A binder for this Sel1 repeat family protein from Pseudomonadota has to deal with two kinds of chemistry at once. The site mixes leucines, methionines and tyrosines, which offer greasy surface to bury, with aspartates and glutamates, which are costly to take out of water unless they find polar partners.

The target sequence is MTTEENADMTSRLLTAAVAALLSGMACAAPDAAQDADKAAYDKALSAYSCVDYDRAFRLFSEAAKTGYSQSEYMLGVMLSAGQGHEEDDKAAFDWFMRSARQGLADAQYALGDMYQKGEGVAKDDSQALFWFELAFRGGYKLAKDNVEAIMPHLNADQLEQVQKRLADWLAQPGR

The starting design, a helical minibinder of 80 residues, is KKKKKKKRRRRSRHAILALYSLLKEALDDPNLAALVALLLAQFVQAIISNGAIDEFREELEEIQRKYKKYKKHDDDDDDD

Predicted starting complex, target first:
């Protein structure tokens, strides 16, 4: 068998396994949670997992009003991807920013990506480095490659300013 | 047309990354078996639609192995 035939066979087996799992499973409802923010998030996530994007978007929009960072992040994802709402990079950026300022590494990575590519905000490699570095420190390990790819594009003054901003950010209470 | 196609690929990227993160978190929680299966299906579909199947194939195989372990299937008898 060729390498292409082995890869094709593997892909077909994975697809068949996913299809078999799906045929044996219904849309899952989350367990009742005592934390109201977590419960609202879990309900929205259940709709998202069932690909009910219109309902998921409404539910994440409601859940994000309390400032729950994971709901804000998922709302940003849905706006960026056009899931349950027409795509809106500027609105997605705003929701990712709210979530990232609370320290959610997933949202910090998304901000870094948006600044690096100029999506929903003007391209800015210094800002991208700042948010990717925070994401990496918060456990988002994929951000390491992004940090390393951006650093050669910045001069010493820009790198010093990013490091100073990181230090100021981390010195604030609750960060 | 090119601008719209590039914007659609960009939009898919954020959704793929979110699905990947959700799958990794859910795999560590044995009470989320049904959610893992649904997220995995979404993740696989998104990768196929984005044309990145080879890039993520290894991760898909790892997710599938973890999901089977969380369902407590008899295949976990091979610890040794």
């Amino acid at each position: 068998m060729t390498t292409e035939e082995n890869a094709d066979m593997t892909s077909r087996l994975l697809t068949a396994a996913v299809a078999a799992l799906l045929s044996g499973m219904a849309c899952a409802a989350p367990d009742a949670a005592q934390d109201a923010d977590k419960a609202a998030y879990d309900k929205a996530l259940s709709a998202y997992s069932c690909v009910d994007y219109d309902r998921a978007f409404r539910l994440f929009s409601e859940a994000a009003k309390t400032g729950y960072s994971q709901s804000e992040y998922m709302l940003g994802v849905m706006l960026s991807a056009g899931q349950g709402h027409e795509e809106d990079d500027k609105a997605a950026f705003d929701w990712f920013m709210r979530s990232a300022r609370q320290g959610l590494a997933d949202a910090q990575y998304a901000l870094g990506d948006m600044y690096q590519k100029g999506e929903g905000v003007a391209k800015d490699d210094s800002q991208a480095l700042f948010w990717f570095e925070l994401a990496f420190r918060g456990g988002y390990k994929l951000a390491k490659d992004n940090v390393e790819a951006i650093m050669p594009h910045l001069n010493a003054d820009q790198l010093e300013q990013v490091q100073k901003r990181l230090a100021d950010w981390l010195a604030q209470p609750g960060r | 047309k090119k601008k719209k196609k590039k914007k659609r690929r960009r939009r898919s990227r954020h959704a793929i990354l979110a699905l990947y993160s959700l799958l990794k978190e859910a795999l560590d929680d044995p009470n989320l078996a049904a959610l893992v299966a649904l997220l995995l299906a979404q993740f696989v579909q998104a990768i196929i639609s984005n044309g990145a199947i080879d890039e993520f194939r290894e991760e898909l195989e790892e997710i599938q192995r973890k999901y089977k372990k969380y369902k407590k299937h008899d295949d976990d008898d091979d610890d040794d």

All structures and binding changes here are a computational model's predictions, and none has been observed experimentally. Each trial mutates the parent sequence, meaning the best design up to that point.

Trial 1 makes L38N, which scores below the parent sequence. Leu38, in the binder's second helix, lies against the target's Cys27 and Ser49. Asparagine is similar in size but polar, so it probably suits this contact less well. The model cannot place the variant reliably, leaving its new contacts unknown.

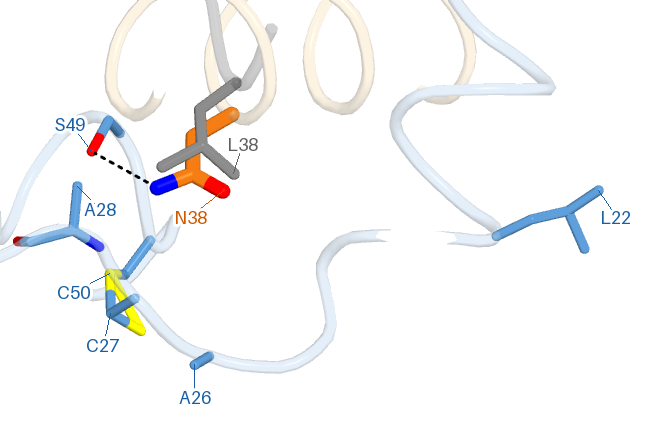
L38N near the target's Cys27 and Ser49, with the old side chain in gray, the new one in orange and target residues in blue. Dashes in these pictures mark polar contacts in a single prediction; the text follows the consensus of the predictions, so the two can differ.

With A18F in trial 2, the modelled interface deteriorates. Ala18, in the first helix, fits against the target's Tyr73 and Val77. A phenyl ring may need more room than a methyl group leaves, though the variant's position is too uncertain to show a clash.

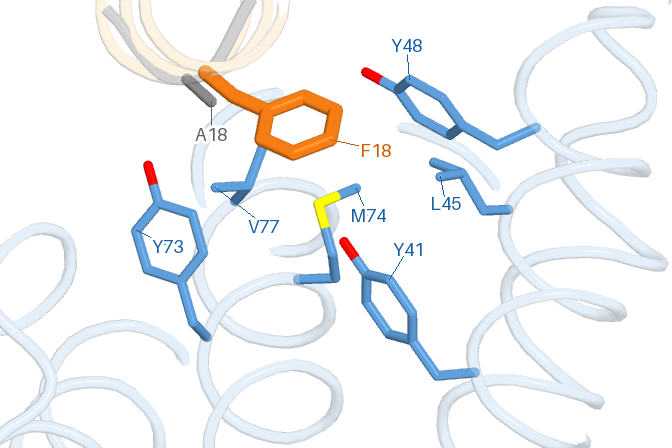
A18F beside the target's Tyr73, Met74 and Val77.

Trial 3 pairs R11Q with A37G and scores below the parent sequence. Binder Arg11 forms a salt bridge with target Glu87, and binder Ala37 touches target Met25. Glutamine gives up the charge, while glycine removes a methyl group and tends to loosen helices. Either could explain why no dependable complex emerges.

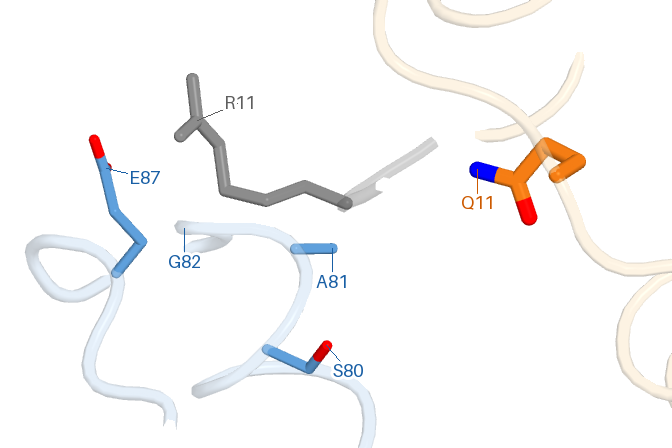
R11Q near the target's Ser80, Ala81 and Glu87, with the variant overlaid on the earlier design's pose.

In trial 4, E25D makes the modelled interface deteriorate. Binder Glu25 sits near a like charge, the target's Asp106. Aspartate shortens the side chain but stays negative, and it is less comfortable in a helix. With the docking uncertain, the cause stays open.

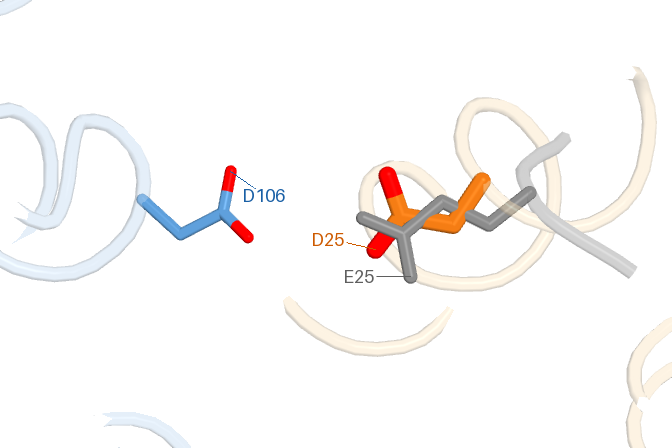
E25D and the target's Asp106.

L22F and Q42E, combined in trial 5, score below the parent sequence. The binder's Leu22 nestles against target Leu45 and Met74, while its Gln42 hydrogen-bonds to Tyr53 and the backbone of Tyr48 and Ser49. Phenylalanine may be too bulky, and glutamate cannot donate hydrogen bonds as an amide does. The variant has no trustworthy placement to separate these ideas.

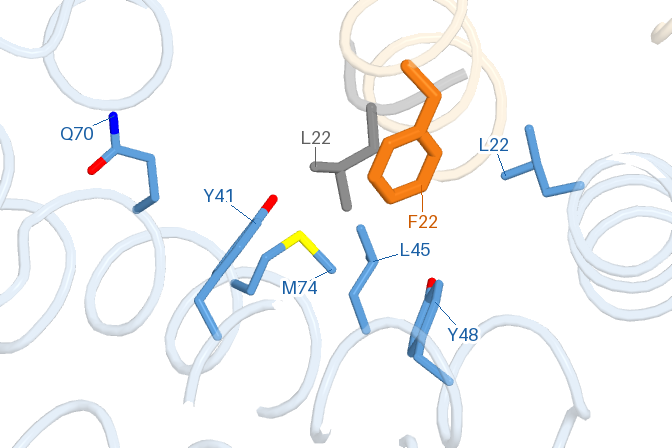
L22F among the target's Leu45, Tyr48 and Met74.

Trial 6 brings H14K and A37S, and the modelled interface deteriorates. Binder His14 hydrogen-bonds to the target's Ser80 and Asp113. Lysine could in principle pair with that aspartate, but it is longer and more flexible, and serine adds polarity where Ala37 meets target Met25. The binding mode becomes unclear, and neither mutation can be singled out.

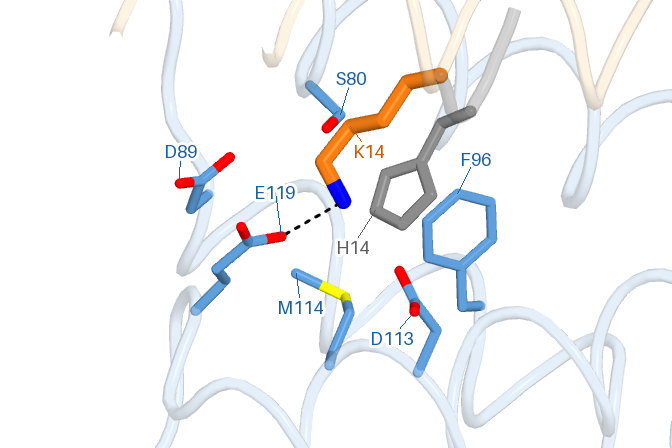
H14K near the target's Ser80, Asp113 and Met114.

Trial 7 combines R13H, L17I, S21F and A41I, scoring below the parent sequence. Histidine is unlikely to keep Arg13's salt bridges to target Asp113 and Glu119. Binder Leu17 and Ser21 only graze the region around target Tyr140, and Ala41 rests on the target's own Leu22. Lost charge or added bulk might be why the model finds no convincing arrangement.

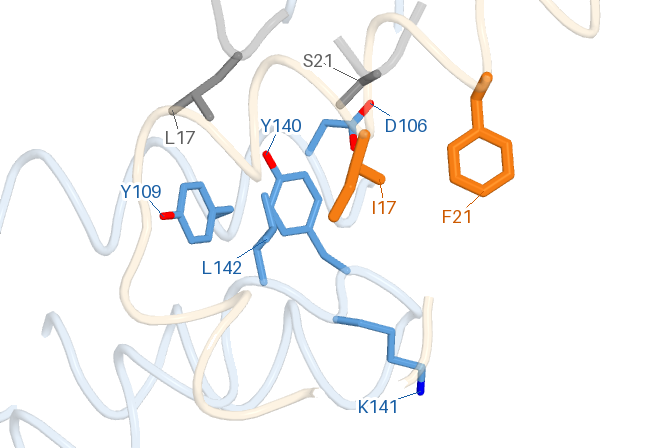
S21F and L17I near the target's Asp106, Tyr109 and Tyr140, with the variant superimposed on the earlier design's pose.

Trial 8 introduces R10K and L35V, and the modelled interface improves greatly. Arg10 forms salt bridges with target Asp89 and Glu119, whereas Lys10 here only lies against Glu119. Leu35 merely brushes target Leu45 and Ser49, but the smaller Val35 settles onto Ser49. The whole binder shifts: its Leu22 gains target Tyr48, its Glu59 reaches target Leu142, and its Glu25 escapes target Asp106. The gain may come from this reseating, though neither mutation is tested alone. Both enter the parent sequence.

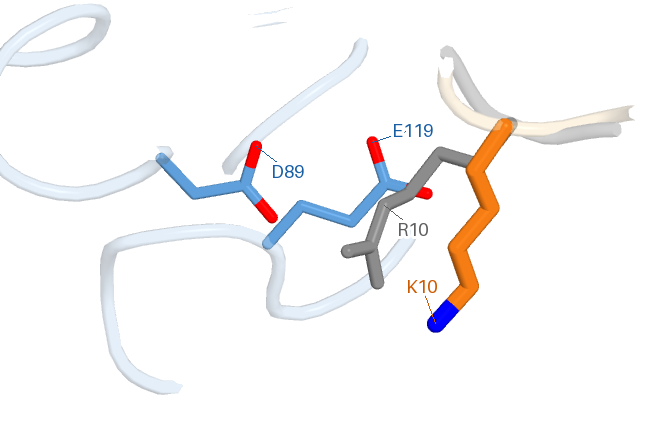
R10K beside the target's Asp89 and Glu119.

In trial 9, H14P and Q64K together score far below the new parent sequence. Proline removes His14's hydrogen bonds to target Ser80 and Asp113 and can bend a helix. Lysine puts a charge where Gln64, in the third helix, rests on the target's hydrophobic Leu13. No reliable complex is predicted, and the loss cannot be pinned on either change.

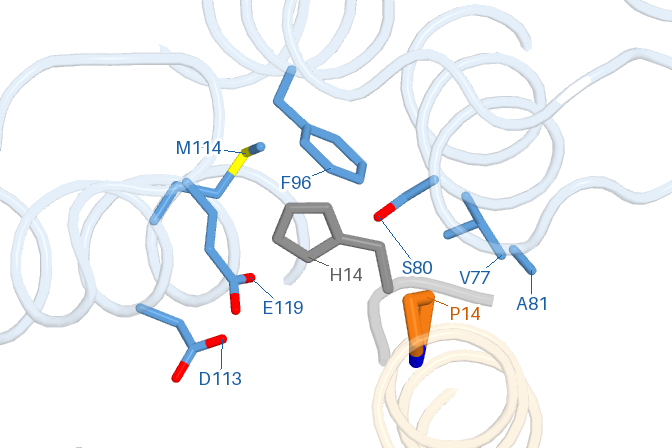
H14P near the target's Val77, Ser80 and Asp113.

Trial 10 tests D77A, which scores above the parent sequence and is carried forward. This position, in the binder's acidic tail, makes no lasting contact with the target as either residue, so the contacts do not explain the gain. Shedding a negative charge might help near an acidic target.

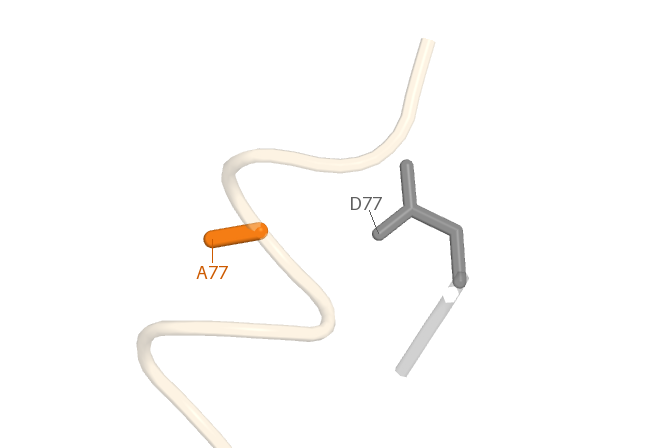
D77A, with the old binder overlaid on the new pose and no target residue close enough to draw.

L38N returns in trial 11, and the modelled interface deteriorates sharply. Asn38 touches target Ser49 just as Leu38 does, and binder Arg13 even gains a salt bridge with target Glu119. Since this mutation loses on its own in two backgrounds, the position likely needs a nonpolar side chain, and simply keeping the contact is not enough.

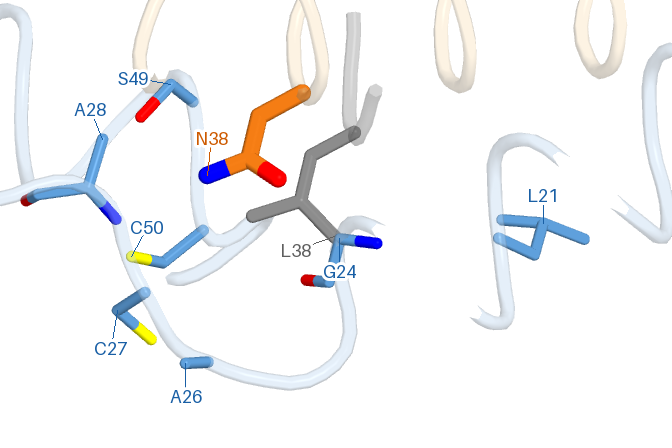
L38N among the target's Leu21, Cys27 and Ser49.

K24L, in trial 12, scores far below the parent sequence. Binder Lys24 has no persistent target partner, yet the variant cannot be docked with confidence. The contacts offer no explanation, although an exposed leucine or a lost positive charge could matter indirectly.

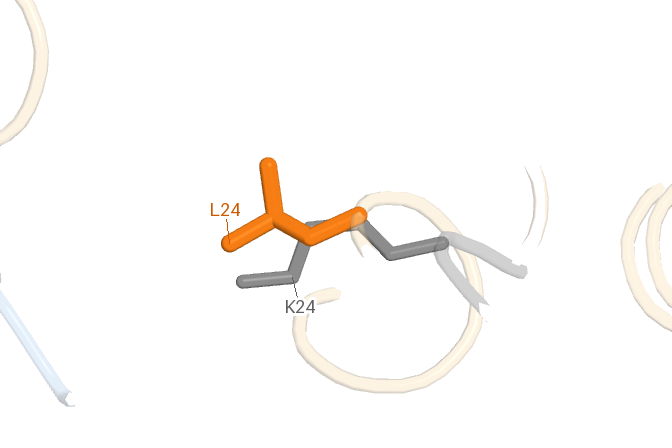
K24L, with no target residue near enough to be shown.

Trial 13 applies A15N, D29E, V44L and E59I, and the modelled interface deteriorates badly. Binder Asp29, in a loop, forms a salt bridge with target Lys38, which glutamate would approach with a longer reach. The other positions make only glancing contacts: Ala15 near target Tyr48 and Val77, Val44 near target Leu13 and Leu14, and Glu59 near target Leu142. The variant's placement is doubtful, and the cause is unresolved.

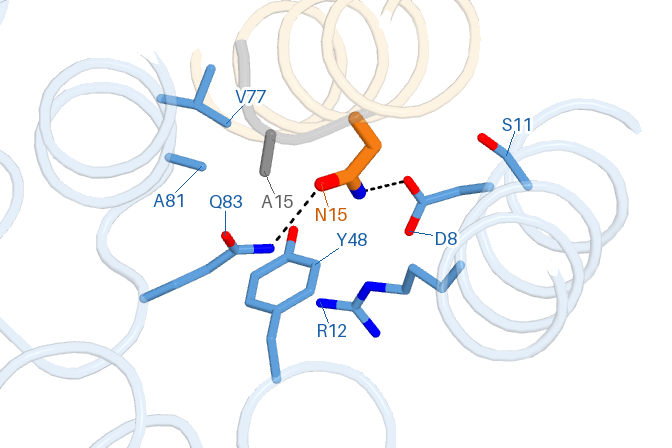
A15N near the target's Tyr48, Val77, Ala81 and Gln83.

Trial 14 makes K10R, E25Q, N31F and I48M, and scores far below the parent sequence. In that parent, Lys10 pairs with target Glu87 and Asp89, Glu25 hydrogen-bonds to target Tyr41, Asn31 touches target Asp31, and Ile48 lies on target Thr10. An aromatic ring may be a poor neighbour for aspartate, and restoring arginine may undo part of the earlier reseating. Without a credible docked structure, both remain guesses.

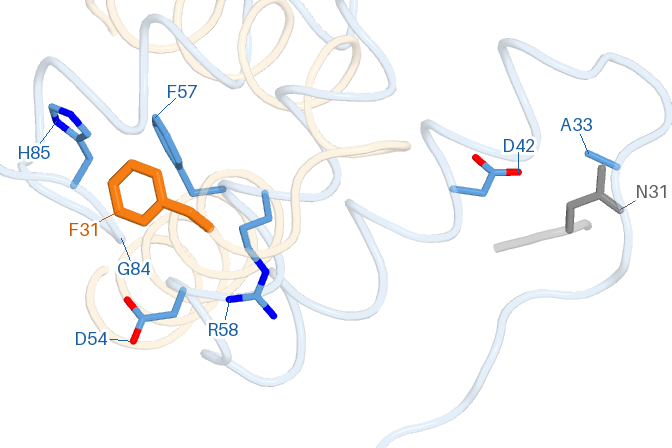
N31F near the target's Ala33, Asp42 and Phe57, with the variant laid over the earlier design's pose.

Trial 15 groups H14P, A15V, L22I and A52L. The modelled interface improves, and all are kept. Pro14 gives up histidine's hydrogen bonds and only skims target Tyr73, Val77 and Ser80. Val15 keeps alanine's light contacts, Ile22 holds target Leu45 and Met74 but loses Tyr48, and position 52 still has no regular partner. Elsewhere, binder Ala37, Val44 and Asp54 gain contacts with target Ala20, Leu13 and Asn6, respectively, which may offset the losses. No single mutation can claim the credit, but His14 is evidently dispensable in this setting, so proline's effect may depend on the mutations around it.

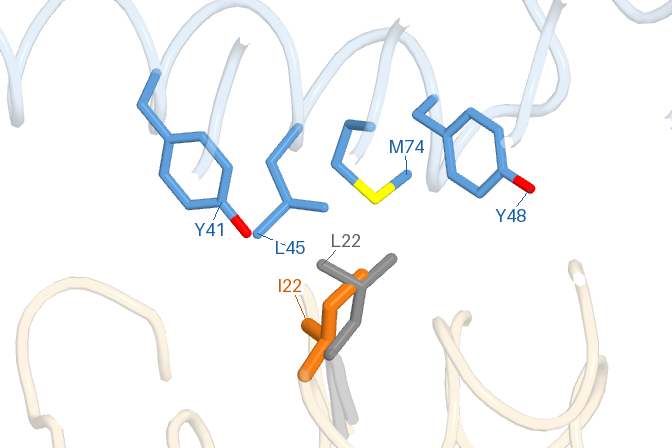
L22I among the target's Leu45, Tyr48 and Met74.

That variant is the best design overall. It carries R10K, H14P, A15V, L22I, L35V, A52L and D77A, scores far above the starting design, and has a confidently predicted interface.

Its sequence is KKKKKKKRRKRSRPVILALYSILKEALDDPNLAAVVALLLAQFVQAIISNGLIDEFREELEEIQRKYKKYKKHDDDADDD

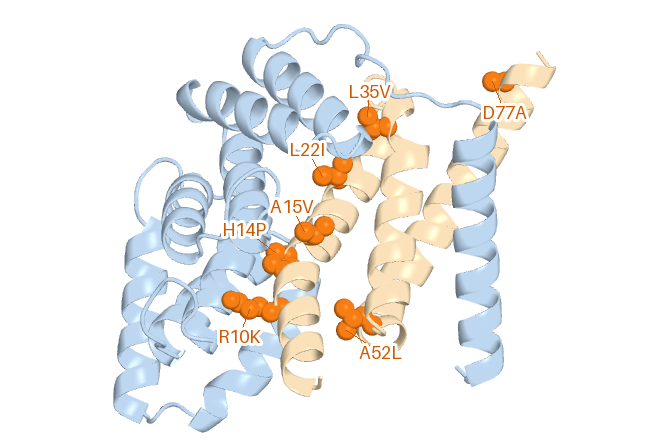
The whole final complex, with the target in pale blue, the binder in pale orange and side chains that differ from the start as orange spheres.

The predictions favor a binder with a compact nonpolar face flanked by matched charges. On its first helix, that means a small Ala18 against target Tyr73 and Val77, and an aliphatic residue at position 22 against target Leu45 and Met74. On the second, Val35, Leu38 and Leu39 gather around target Ser49, whose backbone hydrogen-bonds with Gln42. Leu38, which also reaches target Leu21, has the clearest evidence for staying hydrophobic. Binder Leu40, Val44, Ile48 and Leu60 cover the target's N-terminal helix, though their individual contributions are untested.

Among the charges, the modelled complex pairs binder Lys10 and Arg11 with target Asp89 and Glu87, and binder Asp29 with target Lys38. The predictions argue against asparagine at binder position 38, phenylalanine at 18, aspartate at 25 and leucine at 24. They also favor keeping Lys24 and replacing Asp77 with alanine, so positions with no steady target contact deserve attention too.